Nanobody edits against an SCP2 domain-containing protein

The target was an SCP2 domain-containing protein from Chloroflexota.

Target sequence: MADIVPYLERIRAHFELPETREAFRGFARTIQFIITDLRRNFVLSIAQDGSATLTEETLPQPDITFTTSSDTLAGILDGTVNPQLALITRKLKVSGKMEDLAKLQKLF

Starting nanobody sequence: QLQLVESGGGLVQAGGSMRLSCAASGTISPYIVGWHRQAPGKQRELVAKIWKGSINYDDSVKGRFTISRDNTKNTVYLQMNSLKVEDTAVYYCAASGLFTPDWKYWGQGTQVTVSS

All structures and changes in binding described here were predicted by computation, and none was measured.

Trial 1. The edit S54G, in CDR2 of the starting nanobody, lowered computed binding. Serine had rested against target N82 and shared a backbone hydrogen bond with target G79, whereas the variant could not be placed reliably. Glycine has no side chain and makes a backbone more flexible, so it may have both removed packing and loosened the loop. The starting design remained the baseline.

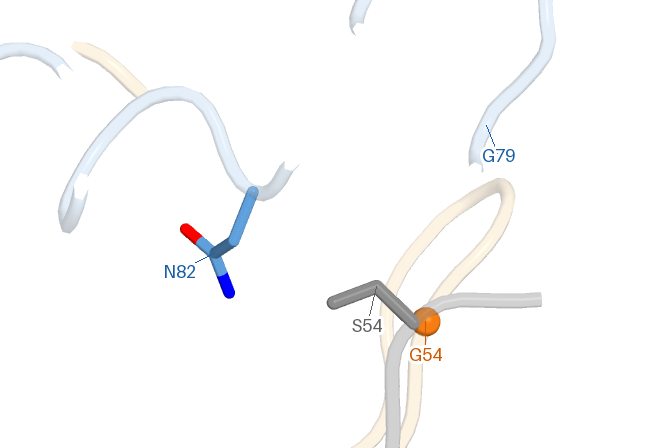
S54G laid onto the earlier pose near target G79 and N82, with the old side chain gray, the new one orange and target residues blue, as in all close-ups. Each close-up shows one of several predicted models, with close polar atoms joined by dashes; some don't hold up in repeat predictions, and the text doesn't count them.

Trial 2. T100S, in CDR3, was predicted to destabilize the complex. Threonine had touched target M98 while its backbone hydrogen-bonded to target Q84. Serine keeps the hydroxyl but lacks the methyl group, which perhaps mattered beside the nonpolar methionine, although the variant's pose was too uncertain to tell. The edit was dropped.

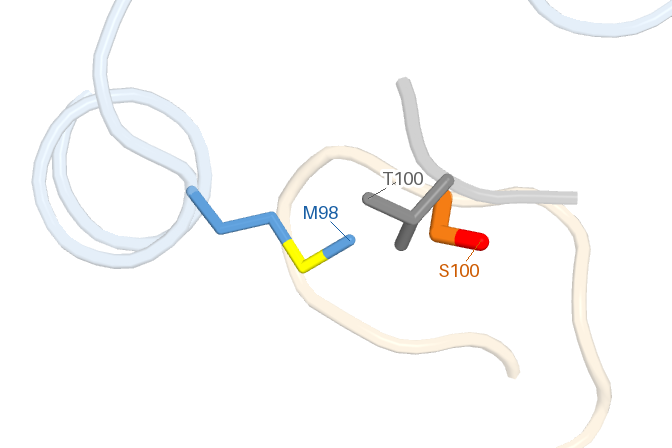
T100S laid onto the earlier pose, with target M98.

Trial 3. With S54W, computed binding went up. Tryptophan kept the contact with target N82, but the backbone hydrogen bond to target G79 disappeared, as did the contact between binder W51 and target F108. The broad indole ring may have covered N82 better than serine did, though the contacts alone did not explain the gain. This variant became the baseline.

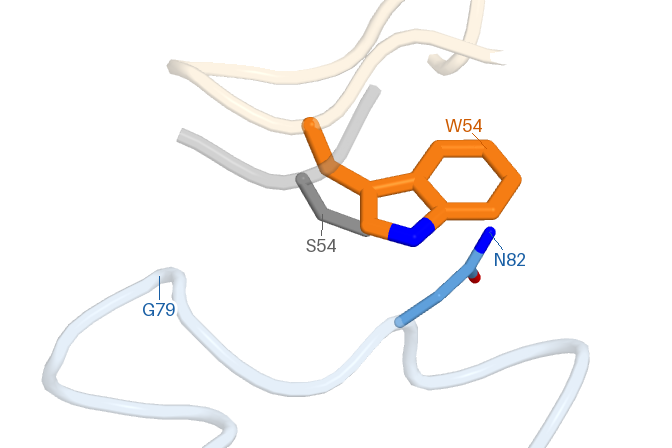
S54W beside target G79 and N82.

Trial 4. T100S, now made alongside binder W54, sent computed binding sharply down. In this baseline threonine again lay against target M98, and the serine variant had no dependable pose. A loss of nonpolar contact with the methionine was once more a possible cause, and threonine was retained.

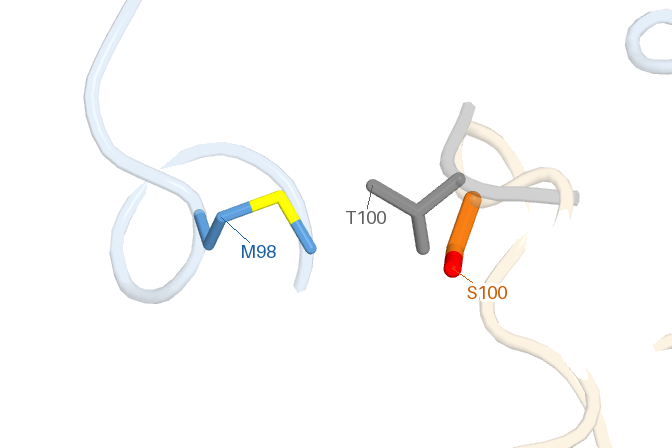
T100S superimposed on the earlier design's pose, next to target M98.

Trial 5. The CDR3 edit L98Q was predicted to destabilize the complex greatly. Leucine had fitted against target P83 and Q105, with a hydrogen bond from its backbone to Q105. No clear binding arrangement emerged for glutamine. Its polar amide is costly to remove from water and probably suited the nonpolar proline ring less well. The baseline was unchanged.

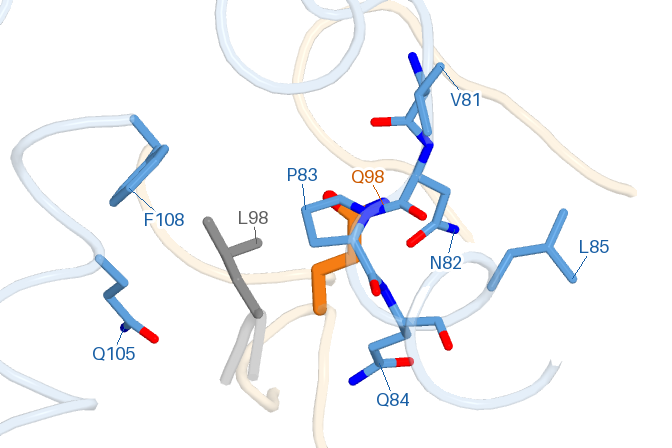
L98Q laid onto the earlier pose among target residues including P83, Q84, Q105 and F108.

Trial 6. Computed binding fell steeply with W51M, in CDR2. The tryptophan had spanned target I76, G79 and P83, and the variant could not be positioned with confidence. Methionine is also hydrophobic, but it is narrow and flexible, which suggested that this patch needed the shape of a broad, rigid ring. The edit was not kept.

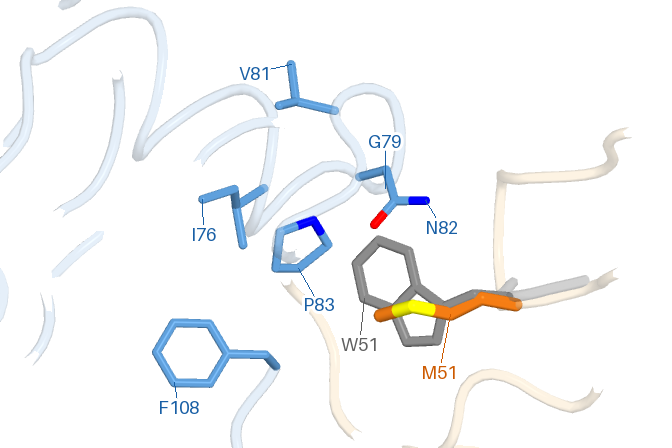
W51M laid onto the earlier pose, with target residues including I76, G79 and P83.

Trial 7. P30Y, in CDR1, was predicted to stabilize the complex greatly. Proline had simply leaned on target Q105. Tyrosine hydrogen-bonded to Q105 through its backbone and packed against target K106, while binder W54 gained contact with target V81. Replacing proline frees a backbone NH, and an aromatic ring can lie along the hydrocarbon part of a lysine, so either feature may have helped. The edit was carried forward.

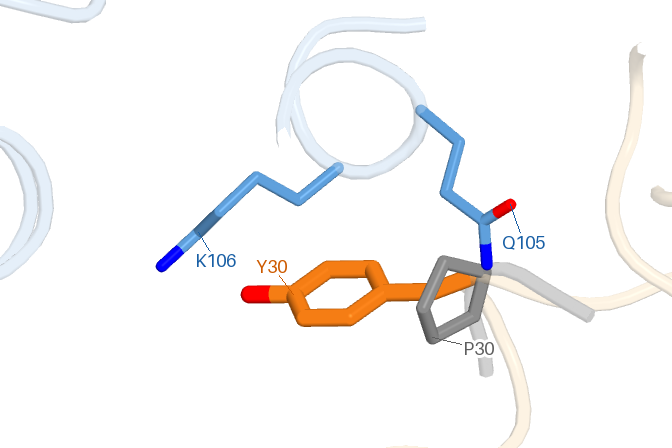
P30Y with target Q105 and K106.

Trial 8. G53L, in CDR2, raised computed binding. Leucine preserved the backbone hydrogen bond to target G79 and added packing against target T80, which glycine had not reached. That added surface apparently outweighed the loss of a hydrogen bond from binder K52 to the backbone of target L77. The baseline now carried P30Y+G53L+S54W.

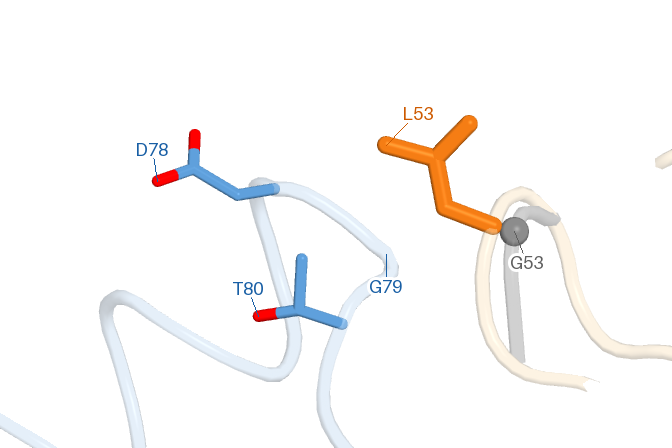
G53L beside target D78, G79 and T80.

Trial 9. After S96T, in CDR3, computed binding dropped sharply. Serine had formed a hydrogen bond with target Q84. Threonine also offers a hydroxyl, but its extra methyl group may have crowded the site or turned that hydroxyl away. The variant had no reliable pose in which to check this, and serine stayed.

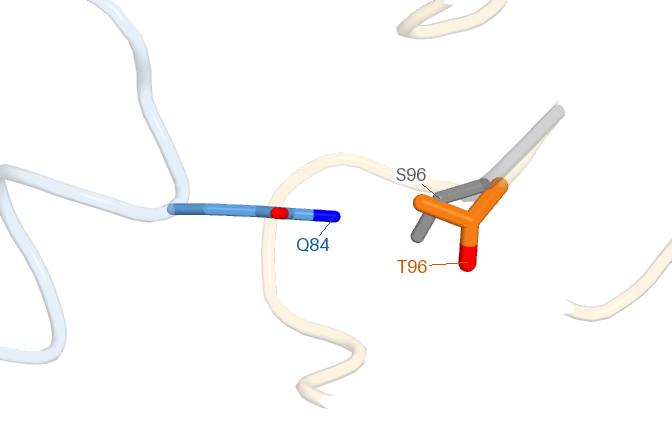
S96T laid onto the earlier pose, with target Q84.

Trial 10. The combination Y30R+Y31W+G97L+P101G was predicted to be strongly destabilizing. In CDR1, binder Y30 had engaged target Q105 and K106, while binder Y31 had only grazed Q105. In CDR3, the G97 backbone had hydrogen-bonded to target Q84, and binder P101 had rested against the same residue. The variant's placement was uncertain. Positive charge near K106, crowding near Q84 and a looser CDR3 were all plausible causes, but no single edit could be blamed. None was kept.

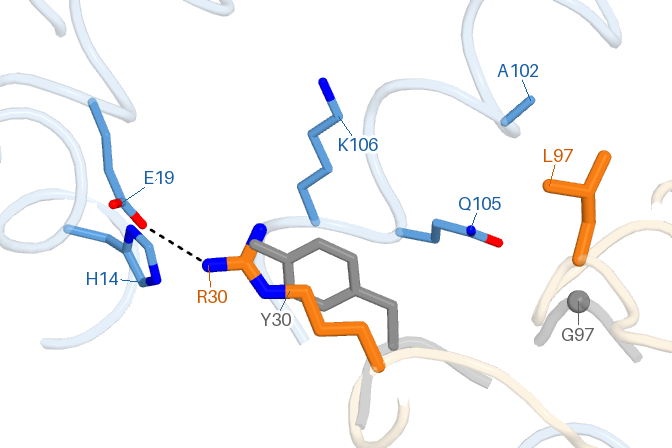
Y30R and G97L, with target H14, E19, A102, Q105 and K106.

Trial 11. P101E, in CDR3, left computed binding about the same. Proline had touched target Q84, and glutamate lay against target I88 instead. One contact seemed to make up for the other, suggesting that this position could tolerate quite different chemistry. With no clear gain, the baseline kept its proline.

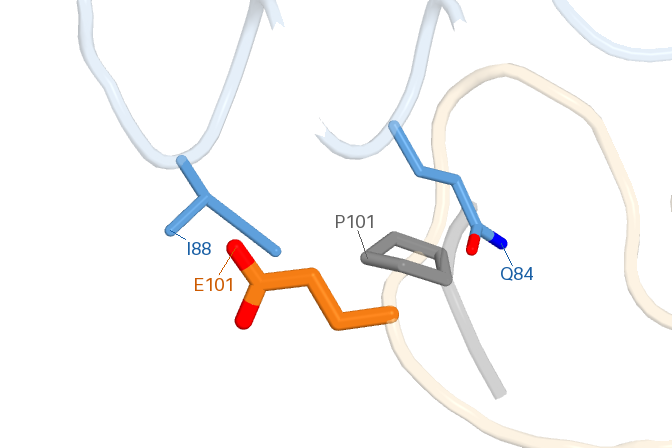
P101E with target Q84 and I88.

Trial 12. A large fall in computed binding followed Y30E. Tyrosine had supplied a backbone hydrogen bond to target Q105 and packing against target K106, and the variant found no convincing pose. Glutamate could in principle pair with the lysine, so the result suggested that ring surface was worth more here than opposite charge. Tyrosine was retained.

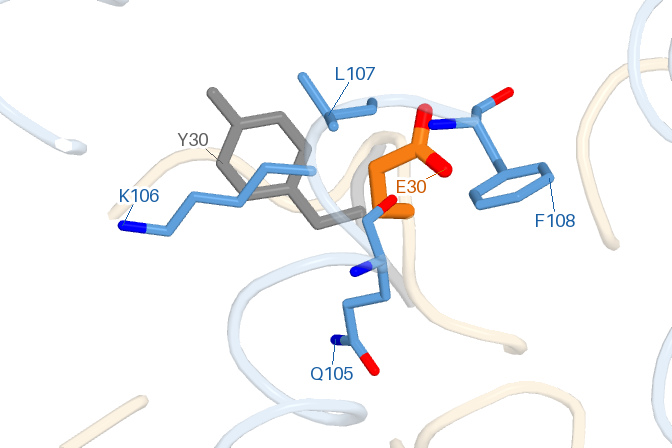
Y30E laid onto the earlier pose near target Q105, K106, L107 and F108.

Trial 13. Y30A+Y31Q+W51I+L98N was predicted to destabilize the complex severely. Beyond the CDR1 contacts with target Q105 and K106, binder W51 had hydrogen-bonded to the backbone of target V81 and touched target P83 and F108. Binder L98 had met target P83 and Q105. The edits removed aromatic or nonpolar surface from all three loops, which probably explained why no reliable pose remained, but their separate effects were unknown. The baseline stood.

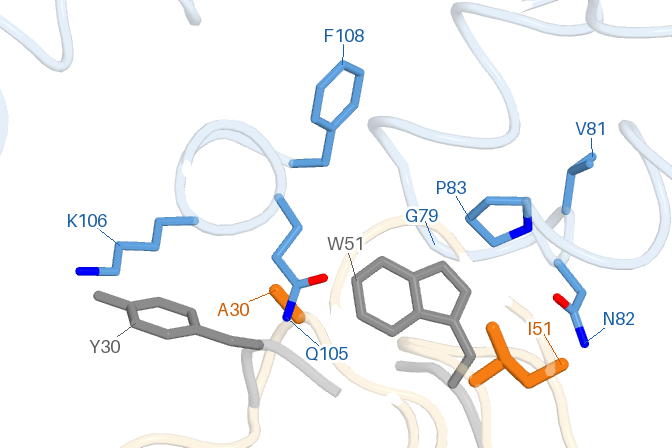
W51I and Y30A laid onto the earlier pose, with target residues including V81, P83, Q105 and K106.

Trial 14. With I32L+K52D+G97K+L98T, computed binding went far down. Binder I32 and G97 had contacted target Q84, and binder L98 had lain against target P83 and Q105. Binder K52 had touched target G79 and hydrogen-bonded to the backbone of target F108. Aspartate cannot donate a side-chain hydrogen bond as lysine does, and a lysine in place of G97 may not have fitted. These remained conjectures, because the edits came together and the variant's pose was unresolved. All were discarded.

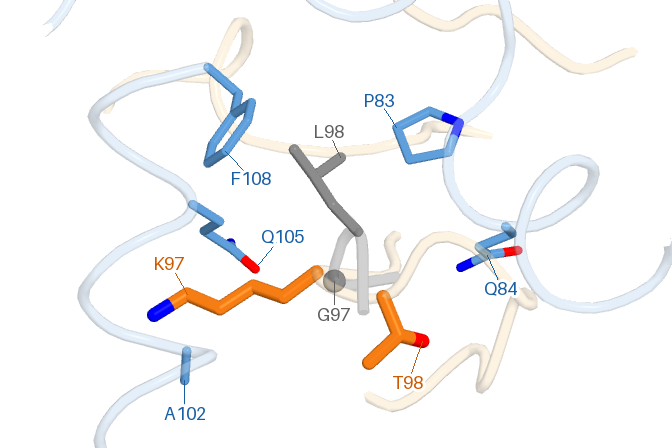
L98T and G97K laid onto the earlier pose, with target P83, Q84, A102, Q105 and F108.

Trial 15. The combination W51Y+L53R+F99W+T100S was predicted to stabilize the complex. Binder Y51 hydrogen-bonded to the target backbone at I76 rather than V81, and covered target I76, G79, V81, N82 and P83 while giving up F108. Binder R53 kept the backbone bond to target G79 and exchanged packing against target T80 for a hydrogen bond to the backbone of target D78. Binder W99 stayed among target F66, L92, L101 and F108, traded contact with target Q105 for P83, and added a hydrogen bond to the L101 backbone. Binder S100 lacked the contact with target M98 but bonded through its backbone to target Q84. Elsewhere, binder I32 reached target P83, and binder K52 regained its bond to target L77. Better hydrogen bonding to the target backbone may have driven the gain, but no edit could be credited alone. T100S, unfavorable twice by itself, may have been either tolerated or outweighed here. The whole set entered the baseline.

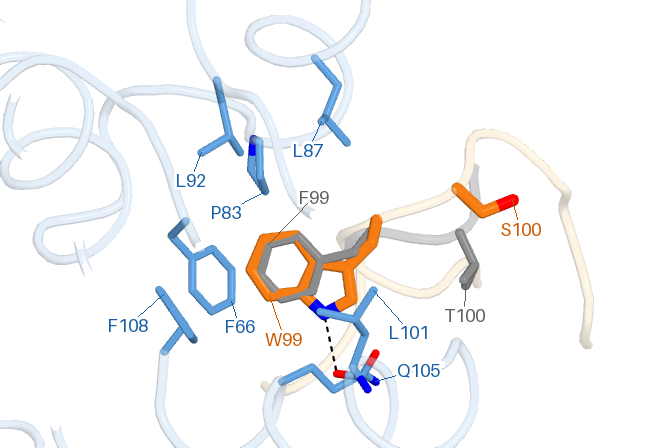
F99W and T100S, with target residues including F66, P83, L92, L101 and F108.

Trial 16. Y51M brought computed binding down steeply. Tyrosine had bonded to the backbone of target I76 and spread over the patch from I76 to P83, whereas the methionine variant had no trustworthy pose. Together with trial 6, this pointed to a need for an aromatic ring, perhaps one bearing a hydrogen-bond donor, as both tyrosine and tryptophan do. Tyrosine stayed.

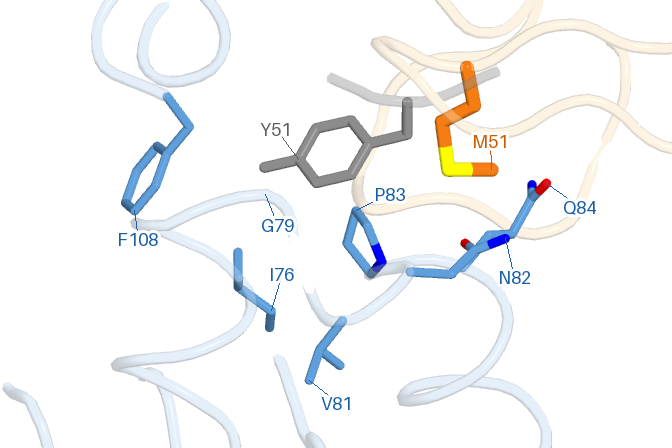
Y51M among target residues including I76, G79, V81, N82 and P83.

Trial 17. R53G was predicted to destabilize the complex greatly. Arginine had hydrogen-bonded to the backbones of target D78 and G79, but glycine made no consistent contact with the target. Binder I32 also lost target P83, and binder Y51 lost target G79 and N82. Glycine had supported the G79 bond in earlier designs, so the edited loop may have come to depend more on a side chain here to hold its position. The edit was dropped.

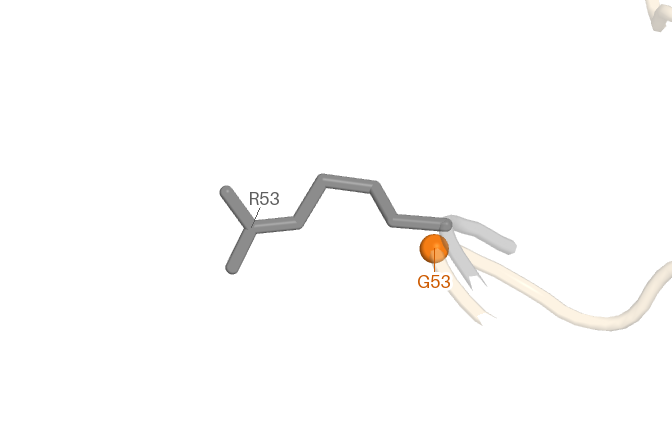
R53G, with the old binder laid onto the new pose and no target residue close enough to be drawn.

The best design overall came from trial 15. It carried P30Y+W51Y+G53R+S54W+F99W+T100S, had a confidently modelled interface, and was predicted to bind far better than the starting nanobody.

Final sequence: QLQLVESGGGLVQAGGSMRLSCAASGTISYYIVGWHRQAPGKQRELVAKIYKRWINYDDSVKGRFTISRDNTKNTVYLQMNSLKVEDTAVYYCAASGLWSPDWKYWGQGTQVTVSS

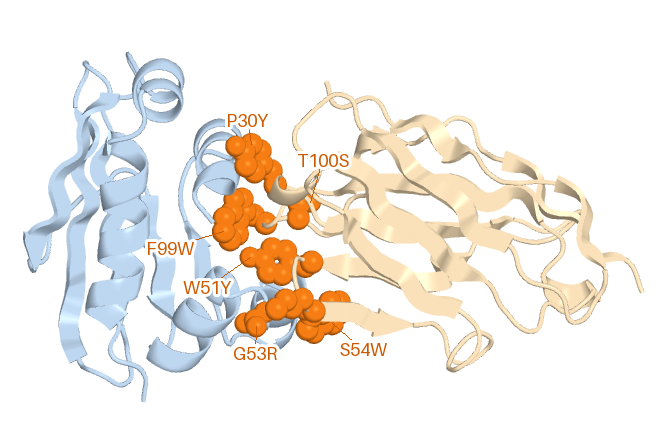
The whole final complex, with the target pale blue, the binder pale orange and the side chains that differ from the start as orange spheres.

Against this target, the predictions favored large rings and nonpolar side chains, supported by hydrogen bonds to the target backbone. In CDR3, that meant leucine at 98 against target P83 and Q105, and an aromatic residue at 99 among the hydrophobic target residues F66, L92, L101 and F108. Small binder residues, S96 and G97, held target Q84 by hydrogen bonds, with binder I32 packed alongside. In CDR1, tyrosine at 30 was preferred beside target K106.

In CDR2, the predictions favored tyrosine or tryptophan at 51 near target P83, leucine or arginine at 53 beside target G79, and tryptophan at 54 against target N82. Binder K52 supplied further bonds to the target backbone, although it was never edited alone.

The choices predicted to be worth avoiding in the binder were glycine at 53 or 54, methionine at 51, proline or glutamate at 30, threonine at 96 and glutamine at 98. Serine at 100 was accepted only in company with other edits, while position 101 took glutamate with little change in computed binding.